# An antibody Fv against a transposase, one side chain at a time

The surface that our antibody covered was made of helices and a short connecting loop, with charged and hydrophobic side chains lying close together. It belonged to a transposase from Gammaproteobacteria.

The target sequence: MQERKTYTREFKQRAASMVLDDNCSVLDVCASMQVGPTALRRWVDQVRKERQKGQPVPGTKAISEEQRELQQLRAKIKRLETEAEILKKATALLMSDPDRFS

The starting Fv: VH: EVQLVQSGAEVKKPGASVKVSCKASGYSLDDASIHWVRQAPGQGLEWIGYINLYFDEATYRRKFQGRVTMTADTSTSTVYMELSSLRSEDTAVYYCARVLYGVSAKGFGYWGQGTLVTVSS VL: DVQVTQSPSSLSASVGDRVTITCRSSQSIISYSGNYLLSWYLHKPGKAPQLLIYEASKRASGVPDRFSGSGSGTDFTLTISSLQPEDFATYYCQQSYGKSATFGQGTKVEIK

Structure prediction before any mutation:
Amino acid sequence: MQERKTYTREFKQRAASMVLDDNCSVLDVCASMQVGPTALRRWVDQVRKERQKGQPVPGTKAISEEQRELQQLRAKIKRLETEAEILKKATALLMSDPDRFS
Amino acid sequence: EVQLVQSGAEVKKPGASVKVSCKASGYSLDDASIHWVRQAPGQGLEWIGYINLYFDEATYRRKFQGRVTMTADTSTSTVYMELSSLRSEDTAVYYCARVLYGVSAKGFGYWGQGTLVTVSS
Amino acid sequence: DVQVTQSPSSLSASVGDRVTITCRSSQSIISYSGNYLLSWYLHKPGKAPQLLIYEASKRASGVPDRFSGSGSGTDFTLTISSLQPEDFATYYCQQSYGKSATFGQGTKVEIK
């Protein structure tokens, strides 16, 4: 069971915006941002409803410490995706190559 | 293995409609979007739109708004694209496509085999 | 809407040549995740398009090393370091910013 995390309003809005504005799948955003799918779906639905009612879902738009952290996490995720692709290719080579690691 | 298998070629008269299917093979449809792209003879690739499977909602390129409808049937892992009021310039090969997995990977990594739609007067 | 423009429209080359194709977007195409949303495809008649490059510079699985992508902002490049017989095809760039996707007009690479 995952521990419950506390998230800022800005983090929630950014995660939901990836689904709503960037057409990312919920499951991919969950994996990328380490959030539960139930929480993300709720945030997406909430942000969508707020937009439909004409209520602003704006940034008060100073780049926060949390937004800087999000940028760092995105860079880390990008690196991890690259590493996973490299490992996938290395595994395929090991299955077809006599030079095995133990 | 992810495969997208499309319905067969169609010949239609101007003014008719065509409905092309795209079935996921080897997995259930997930909440990722399915895009549609066409290529008319002698022309480049042209994006038509997508259906978002989580919301069961479609977004269409403005050029096609009002003539195209995209739907999904998750019980059969199939999406559909219907194009109405066909004209001769709608003659094309129509492809369905899915992005790669991963939030940052927006390239269309999985394509159907294509469906030739011929509109002849 | 974001537009992308390829150059050149066509080129003639020999096996072994280095080929460079450019793509320019009408605006920045960086996502919330910090990725350039530009992809490159190879397309031959009678076959589905094949993804070569995504996120401007990442090779898709199974794509040979001779294909590389680069660029940032609005200017992007596909390079084929040593053209092979199977590389004579039409190449497309594609942006996928926000809720749209648009393809460049294509670059046909023909045998000299």

Every structure and binding effect here was predicted by a model, and none was measured in an experiment. Binder residues carry the label VH or VL and are numbered sequentially along each chain; unlabelled residues are the target's. Each mutant was built on, and compared with, the best design so far, which I call the baseline.

## 1. VH p.Asp31Met

We began in CDR-H1 with VH p.Asp31Met, and predicted affinity fell. The aspartate had rested against Ser25 and Leu27 and hydrogen-bonded to the Val26 backbone. Methionine offered no equivalent polar group, but the mutant could not be placed reliably, so the cause stayed uncertain.

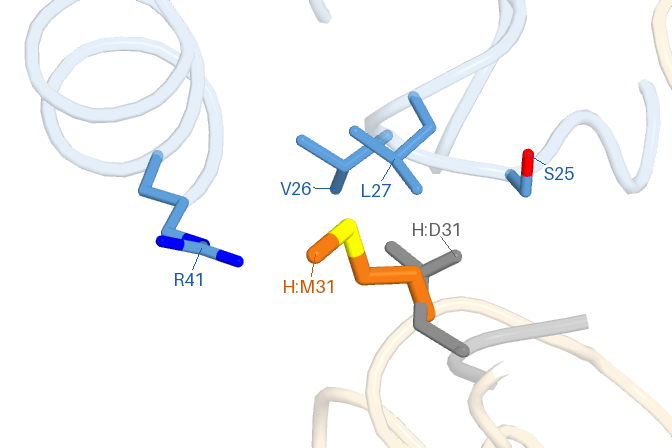
VH p.Asp31Met near Ser25, Val26, Leu27 and Arg41, with the old side chain gray, the new one orange and target residues blue. These views use one predicted model apiece and draw its polar contacts as dashes; the text counts only contacts that most of the models share.

## 2. VH p.Lys106His

With VH p.Lys106His, in CDR-H3, predicted binding was essentially unchanged. Lysine had hydrogen-bonded to the loop backbone at Asp22 and Asn23; histidine held on to Asp22 alone. As the pose shifted, VL Ser33 gained hydrogen bonds to Asp22, perhaps compensating. The baseline kept its lysine.

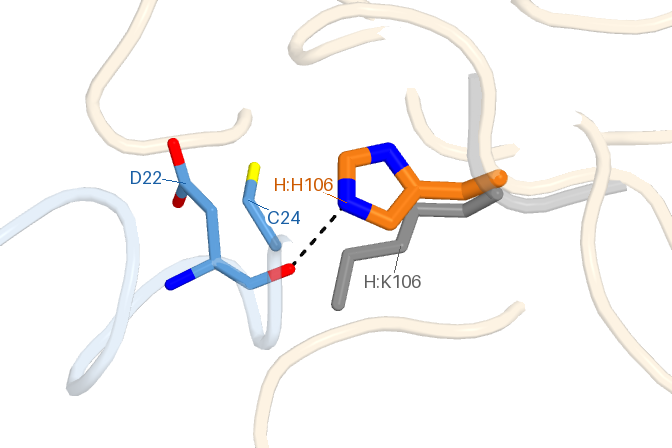
VH p.Lys106His beside Asp22 and Cys24.

## 3. VH p.Phe55Glu

In CDR-H2, VH p.Phe55Glu had a negative predicted effect. Phenylalanine had lain against Val19, Leu20, Val44 and Arg48. No dependable pose emerged for glutamate, whose charge probably suited this largely hydrophobic patch poorly.

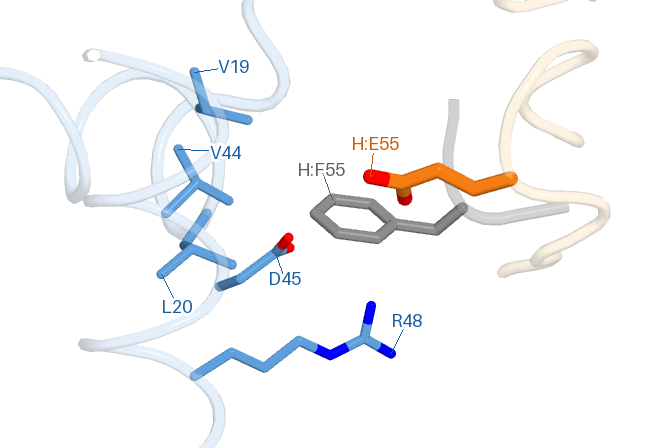
VH p.Phe55Glu overlaid on the earlier pose, near Val19, Leu20, Val44 and Arg48.

## 4. VH p.Tyr54Phe

Next door, VH p.Tyr54Phe was predicted to bind more weakly. Tyrosine had leaned on Val26 and Arg41, and removing its hydroxyl left the binder's placement uncertain. The hydroxyl had no identified hydrogen bond to the target, so the contacts did not explain the loss.

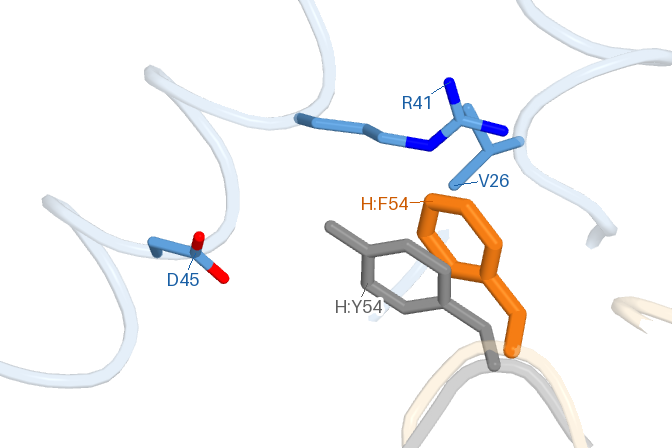
VH p.Tyr54Phe overlaid on the earlier pose, near Val26, Arg41 and Asp45.

## 5. VH p.Gly102Glu

Predicted binding was reduced by VH p.Gly102Glu. This CDR-H3 glycine had used its backbone to hydrogen-bond with Asp28. The mutant had no trustworthy pose, but extra bulk and negative charge beside an aspartate were plausible liabilities.

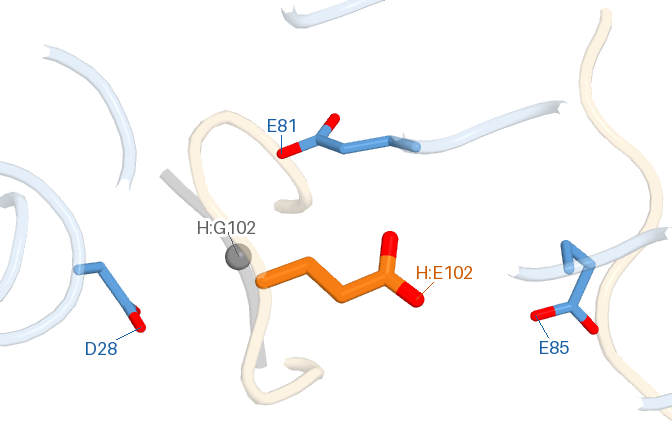
VH p.Gly102Glu overlaid on the earlier pose, near Asp28, Glu81 and Glu85.

## 6. VH p.Phe55Leu

With VH p.Phe55Leu, predicted affinity rose, and this mutant became the baseline. Leucine gave up Val44, stayed against Val19, Leu20 and Arg48, and added a hydrogen bond from its backbone to Arg48. In the shifted pose, VH Tyr54 reached Val19 and VL Lys99 reached Asp21, while VH Val103 left Cys24 and VL Tyr32 left Ser17. A smaller hydrophobic side chain may have let the binder settle more comfortably.

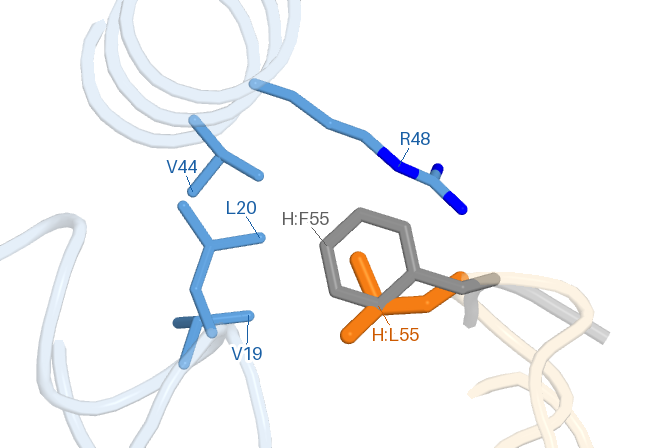
VH p.Phe55Leu among Val19, Leu20, Val44 and Arg48.

## 7. VH p.Ser33Thr

The modelled interface deteriorated with VH p.Ser33Thr. Serine had hydrogen-bonded to Asn23, which threonine merely grazed, perhaps hindered by its extra methyl group. The binder moved, giving VH Asp31 a salt bridge to Arg41 and VH Tyr54 a contact with Val44, but these evidently did not compensate.

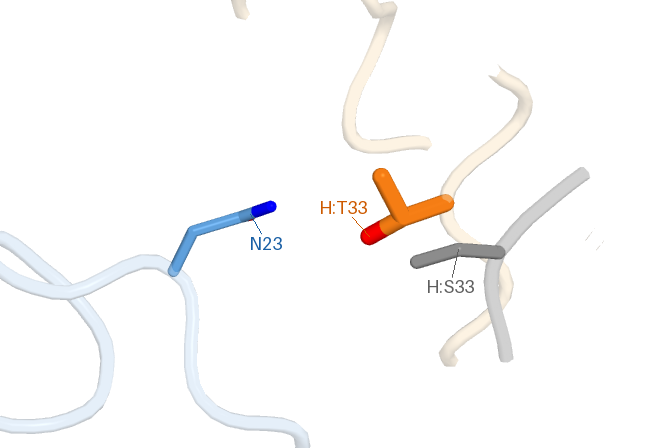
VH p.Ser33Thr beside Asn23.

## 8. VH p.Glu57Lys

After VH p.Glu57Lys, predicted affinity fell sharply. Glutamate had formed a salt bridge with Arg48. Reversing the charge presumably turned attraction into repulsion, although the mutant's pose was too uncertain to show it.

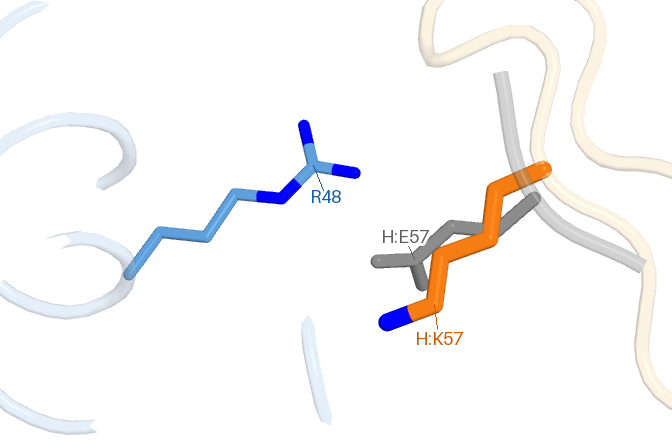
VH p.Glu57Lys overlaid on the earlier pose, near Arg48.

## 9. VH p.Leu55Lys

The predicted effect of VH p.Leu55Lys was strongly negative. Leucine had fitted against Val19, Leu20 and Arg48, whereas lysine yielded no reliable arrangement. Both charges had now fared poorly here, suggesting a need for hydrophobicity, with lysine possibly also repelled by Arg48.

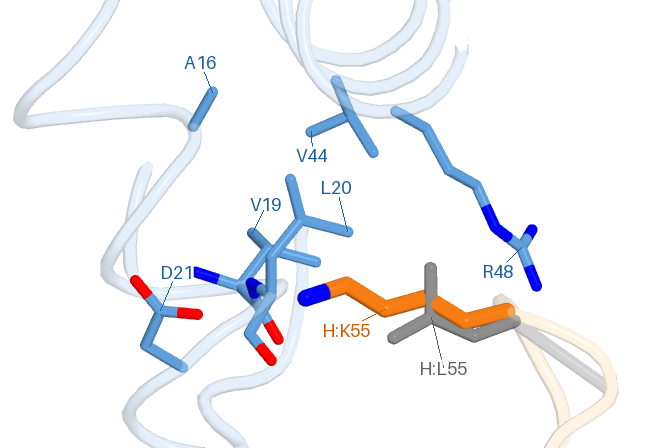
VH p.Leu55Lys overlaid on the earlier pose, near Val19, Leu20, Val44 and Arg48.

## 10. VH p.Tyr54Gln

The VH p.Tyr54Gln mutant was predicted to bind far more weakly. In this baseline, tyrosine spanned Val19, Val26 and Arg41. The model could not place the mutant with confidence; glutamine's polarity was apparently no substitute for a broad ring.

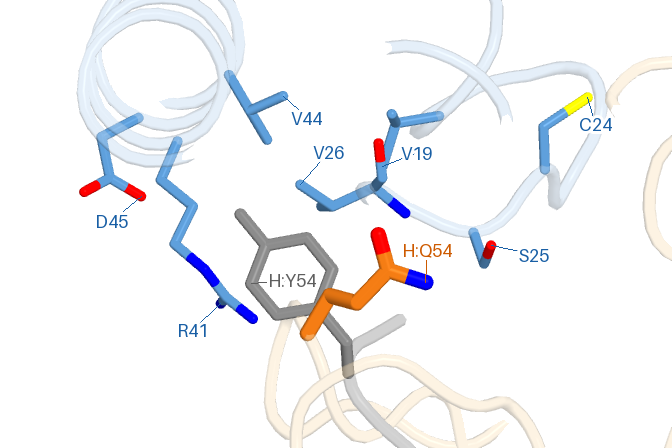
VH p.Tyr54Gln near Val19, Val26, Arg41 and Val44.

## 11. VH p.Tyr54Glu

At the same position, VH p.Tyr54Glu reduced predicted binding. In an altered pose, glutamate still touched Val26 and formed a salt bridge with Arg41, but lost Val19. That bridge may explain why it cost less than glutamine. Together, the three replacements suggested that both the ring and the hydroxyl of tyrosine mattered.

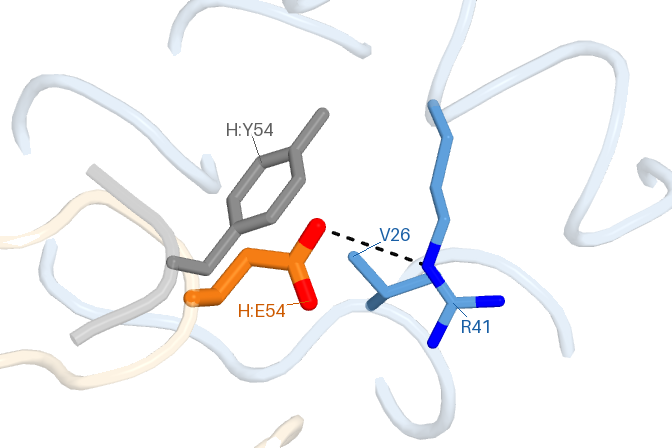
VH p.Tyr54Glu beside Val26 and Arg41.

## 12. VH p.Asp31Val

Back in CDR-H1, predicted affinity fell with VH p.Asp31Val. By now the aspartate only brushed Ser25, Val26 and Leu27, and valine, after a shift, brushed just Ser25. Such faint contacts explained little, though both hydrophobic replacements hinted at a preference for polarity.

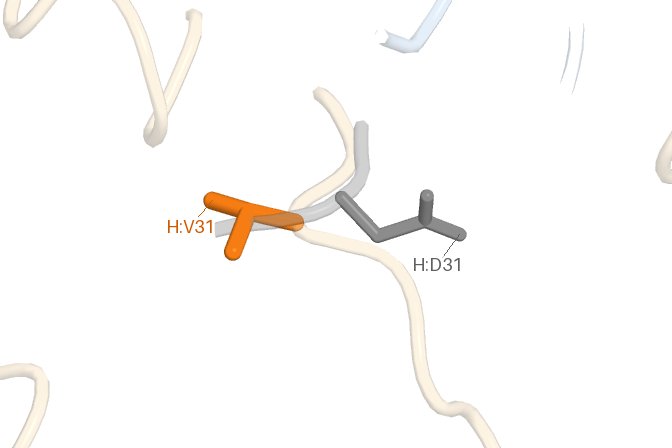
VH p.Asp31Val, with no target residue close enough to draw.

## 13. VH p.Ala32Tyr

One residue along, VH p.Ala32Tyr improved the modelled interface and joined the baseline. Alanine had scarcely reached Ser25. Tyrosine lay against Ser25 and Asp28 and hydrogen-bonded to the latter, while the adjusted pose brought VH Asp31 against Leu27. The larger side chain seemed to fill unused space while offering Asp28 a polar partner.

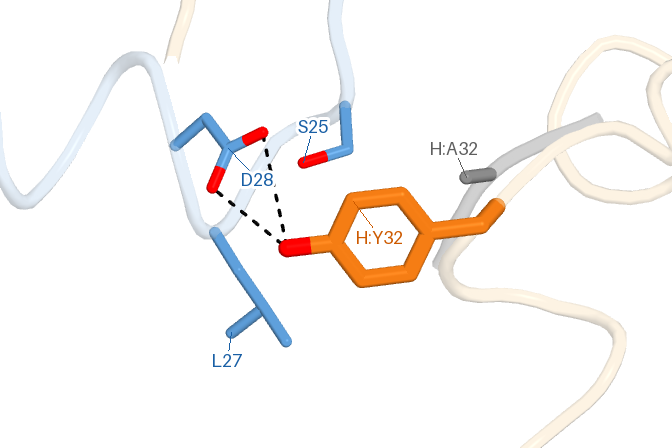
VH p.Ala32Tyr beside Ser25, Leu27 and Asp28.

## 14. VH p.Lys106Gly

With VH p.Lys106Gly, the modelled interface deteriorated badly. Lysine had hydrogen-bonded to the Asp22 backbone, while glycine made no lasting contact. As the binder shifted, VH Val103 lost Asp28, although VH Tyr54 gained Val44. Since histidine had been tolerated, the likely requirement was a hydrogen-bond donor that could reach the loop.

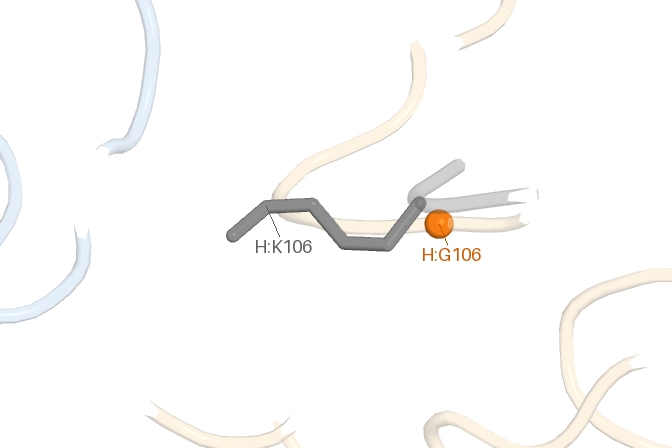
VH p.Lys106Gly, with no target residue near enough to show.

## 15. VL p.Ser33Phe

In CDR-L1, VL p.Ser33Phe was predicted to bind more tightly and was carried into the baseline. Serine had lacked a stable target partner, whereas phenylalanine nestled against Met18, Ser32 and Met33. The pose moved and VH Val103 relinquished Met18, but covering the methionines with an aromatic ring probably outweighed that loss.

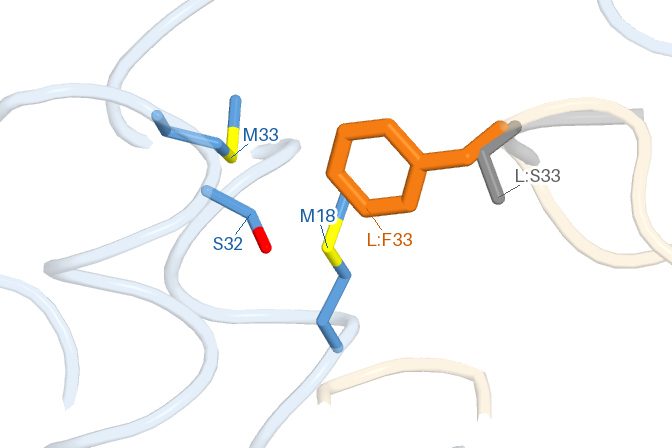
VL p.Ser33Phe among Met18, Ser32 and Met33.

## 16. VL p.Lys99Ala

In CDR-L3, VL p.Lys99Ala greatly reduced predicted binding. Lysine had hydrogen-bonded to the Leu20 backbone and rested against Asp21. Alanine, in a shifted pose, only skimmed Asp21, Asp22 and Asn23, presumably lacking both the reach and the donor group needed there.

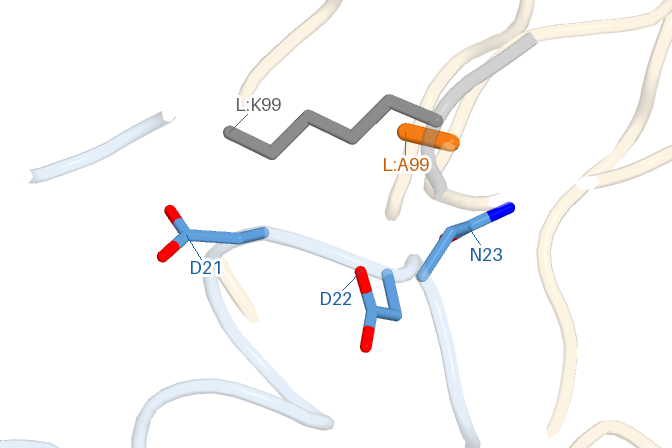
VL p.Lys99Ala near Asp21, Asp22 and Asn23.

## What the predictions favored

The best design combined three mutations, VH p.Phe55Leu, VH p.Ala32Tyr and VL p.Ser33Phe. Its interface was modelled with confidence, and it was predicted to bind far more tightly than the start.

Its sequence: VH: EVQLVQSGAEVKKPGASVKVSCKASGYSLDDYSIHWVRQAPGQGLEWIGYINLYLDEATYRRKFQGRVTMTADTSTSTVYMELSSLRSEDTAVYYCARVLYGVSAKGFGYWGQGTLVTVSS VL: DVQVTQSPSSLSASVGDRVTITCRSSQSIISYFGNYLLSWYLHKPGKAPQLLIYEASKRASGVPDRFSGSGSGTDFTLTISSLQPEDFATYYCQQSYGKSATFGQGTKVEIK

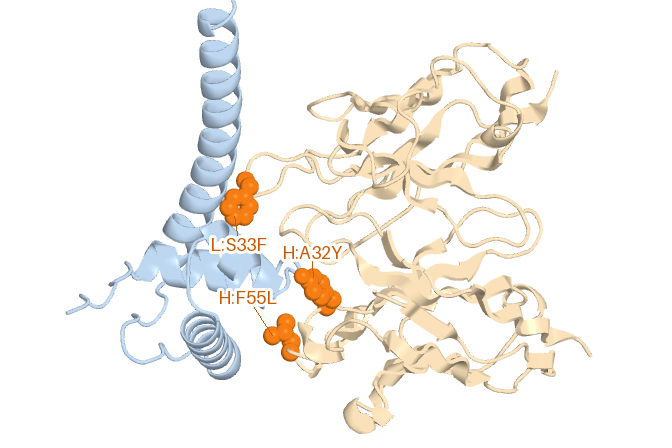
The whole final complex, with the target pale blue, the binder pale orange and side chains that differ from the start as orange spheres.

So what did this target want? Around its loop, the predictions favored well-placed hydrogen bonds: small VH Ser33 at Asn23, and the long donors VH Lys106 and VL Lys99 reaching the target backbone. VH Tyr50 and VH Asn52 also met Asn23, but were never varied.

Along the helices, they favored matched shape and chemistry: leucine at VH 55 against Val19 and Leu20, tyrosine at VH 54 across the valines and Arg41, tyrosine at VH 32 bonding to Asp28, and phenylalanine at VL 33 against the methionines. An acid at VH 57 complemented Arg48.

The predictions argued against charge at VH 55, a positive residue facing Arg48, glutamate in place of VH Gly102, hydrophobic replacements for VH Asp31, and stripping either lysine of its reach. Even conservative changes deserved caution: adding a methyl at VH 33 or removing a hydroxyl at VH 54 was enough to lower predicted affinity.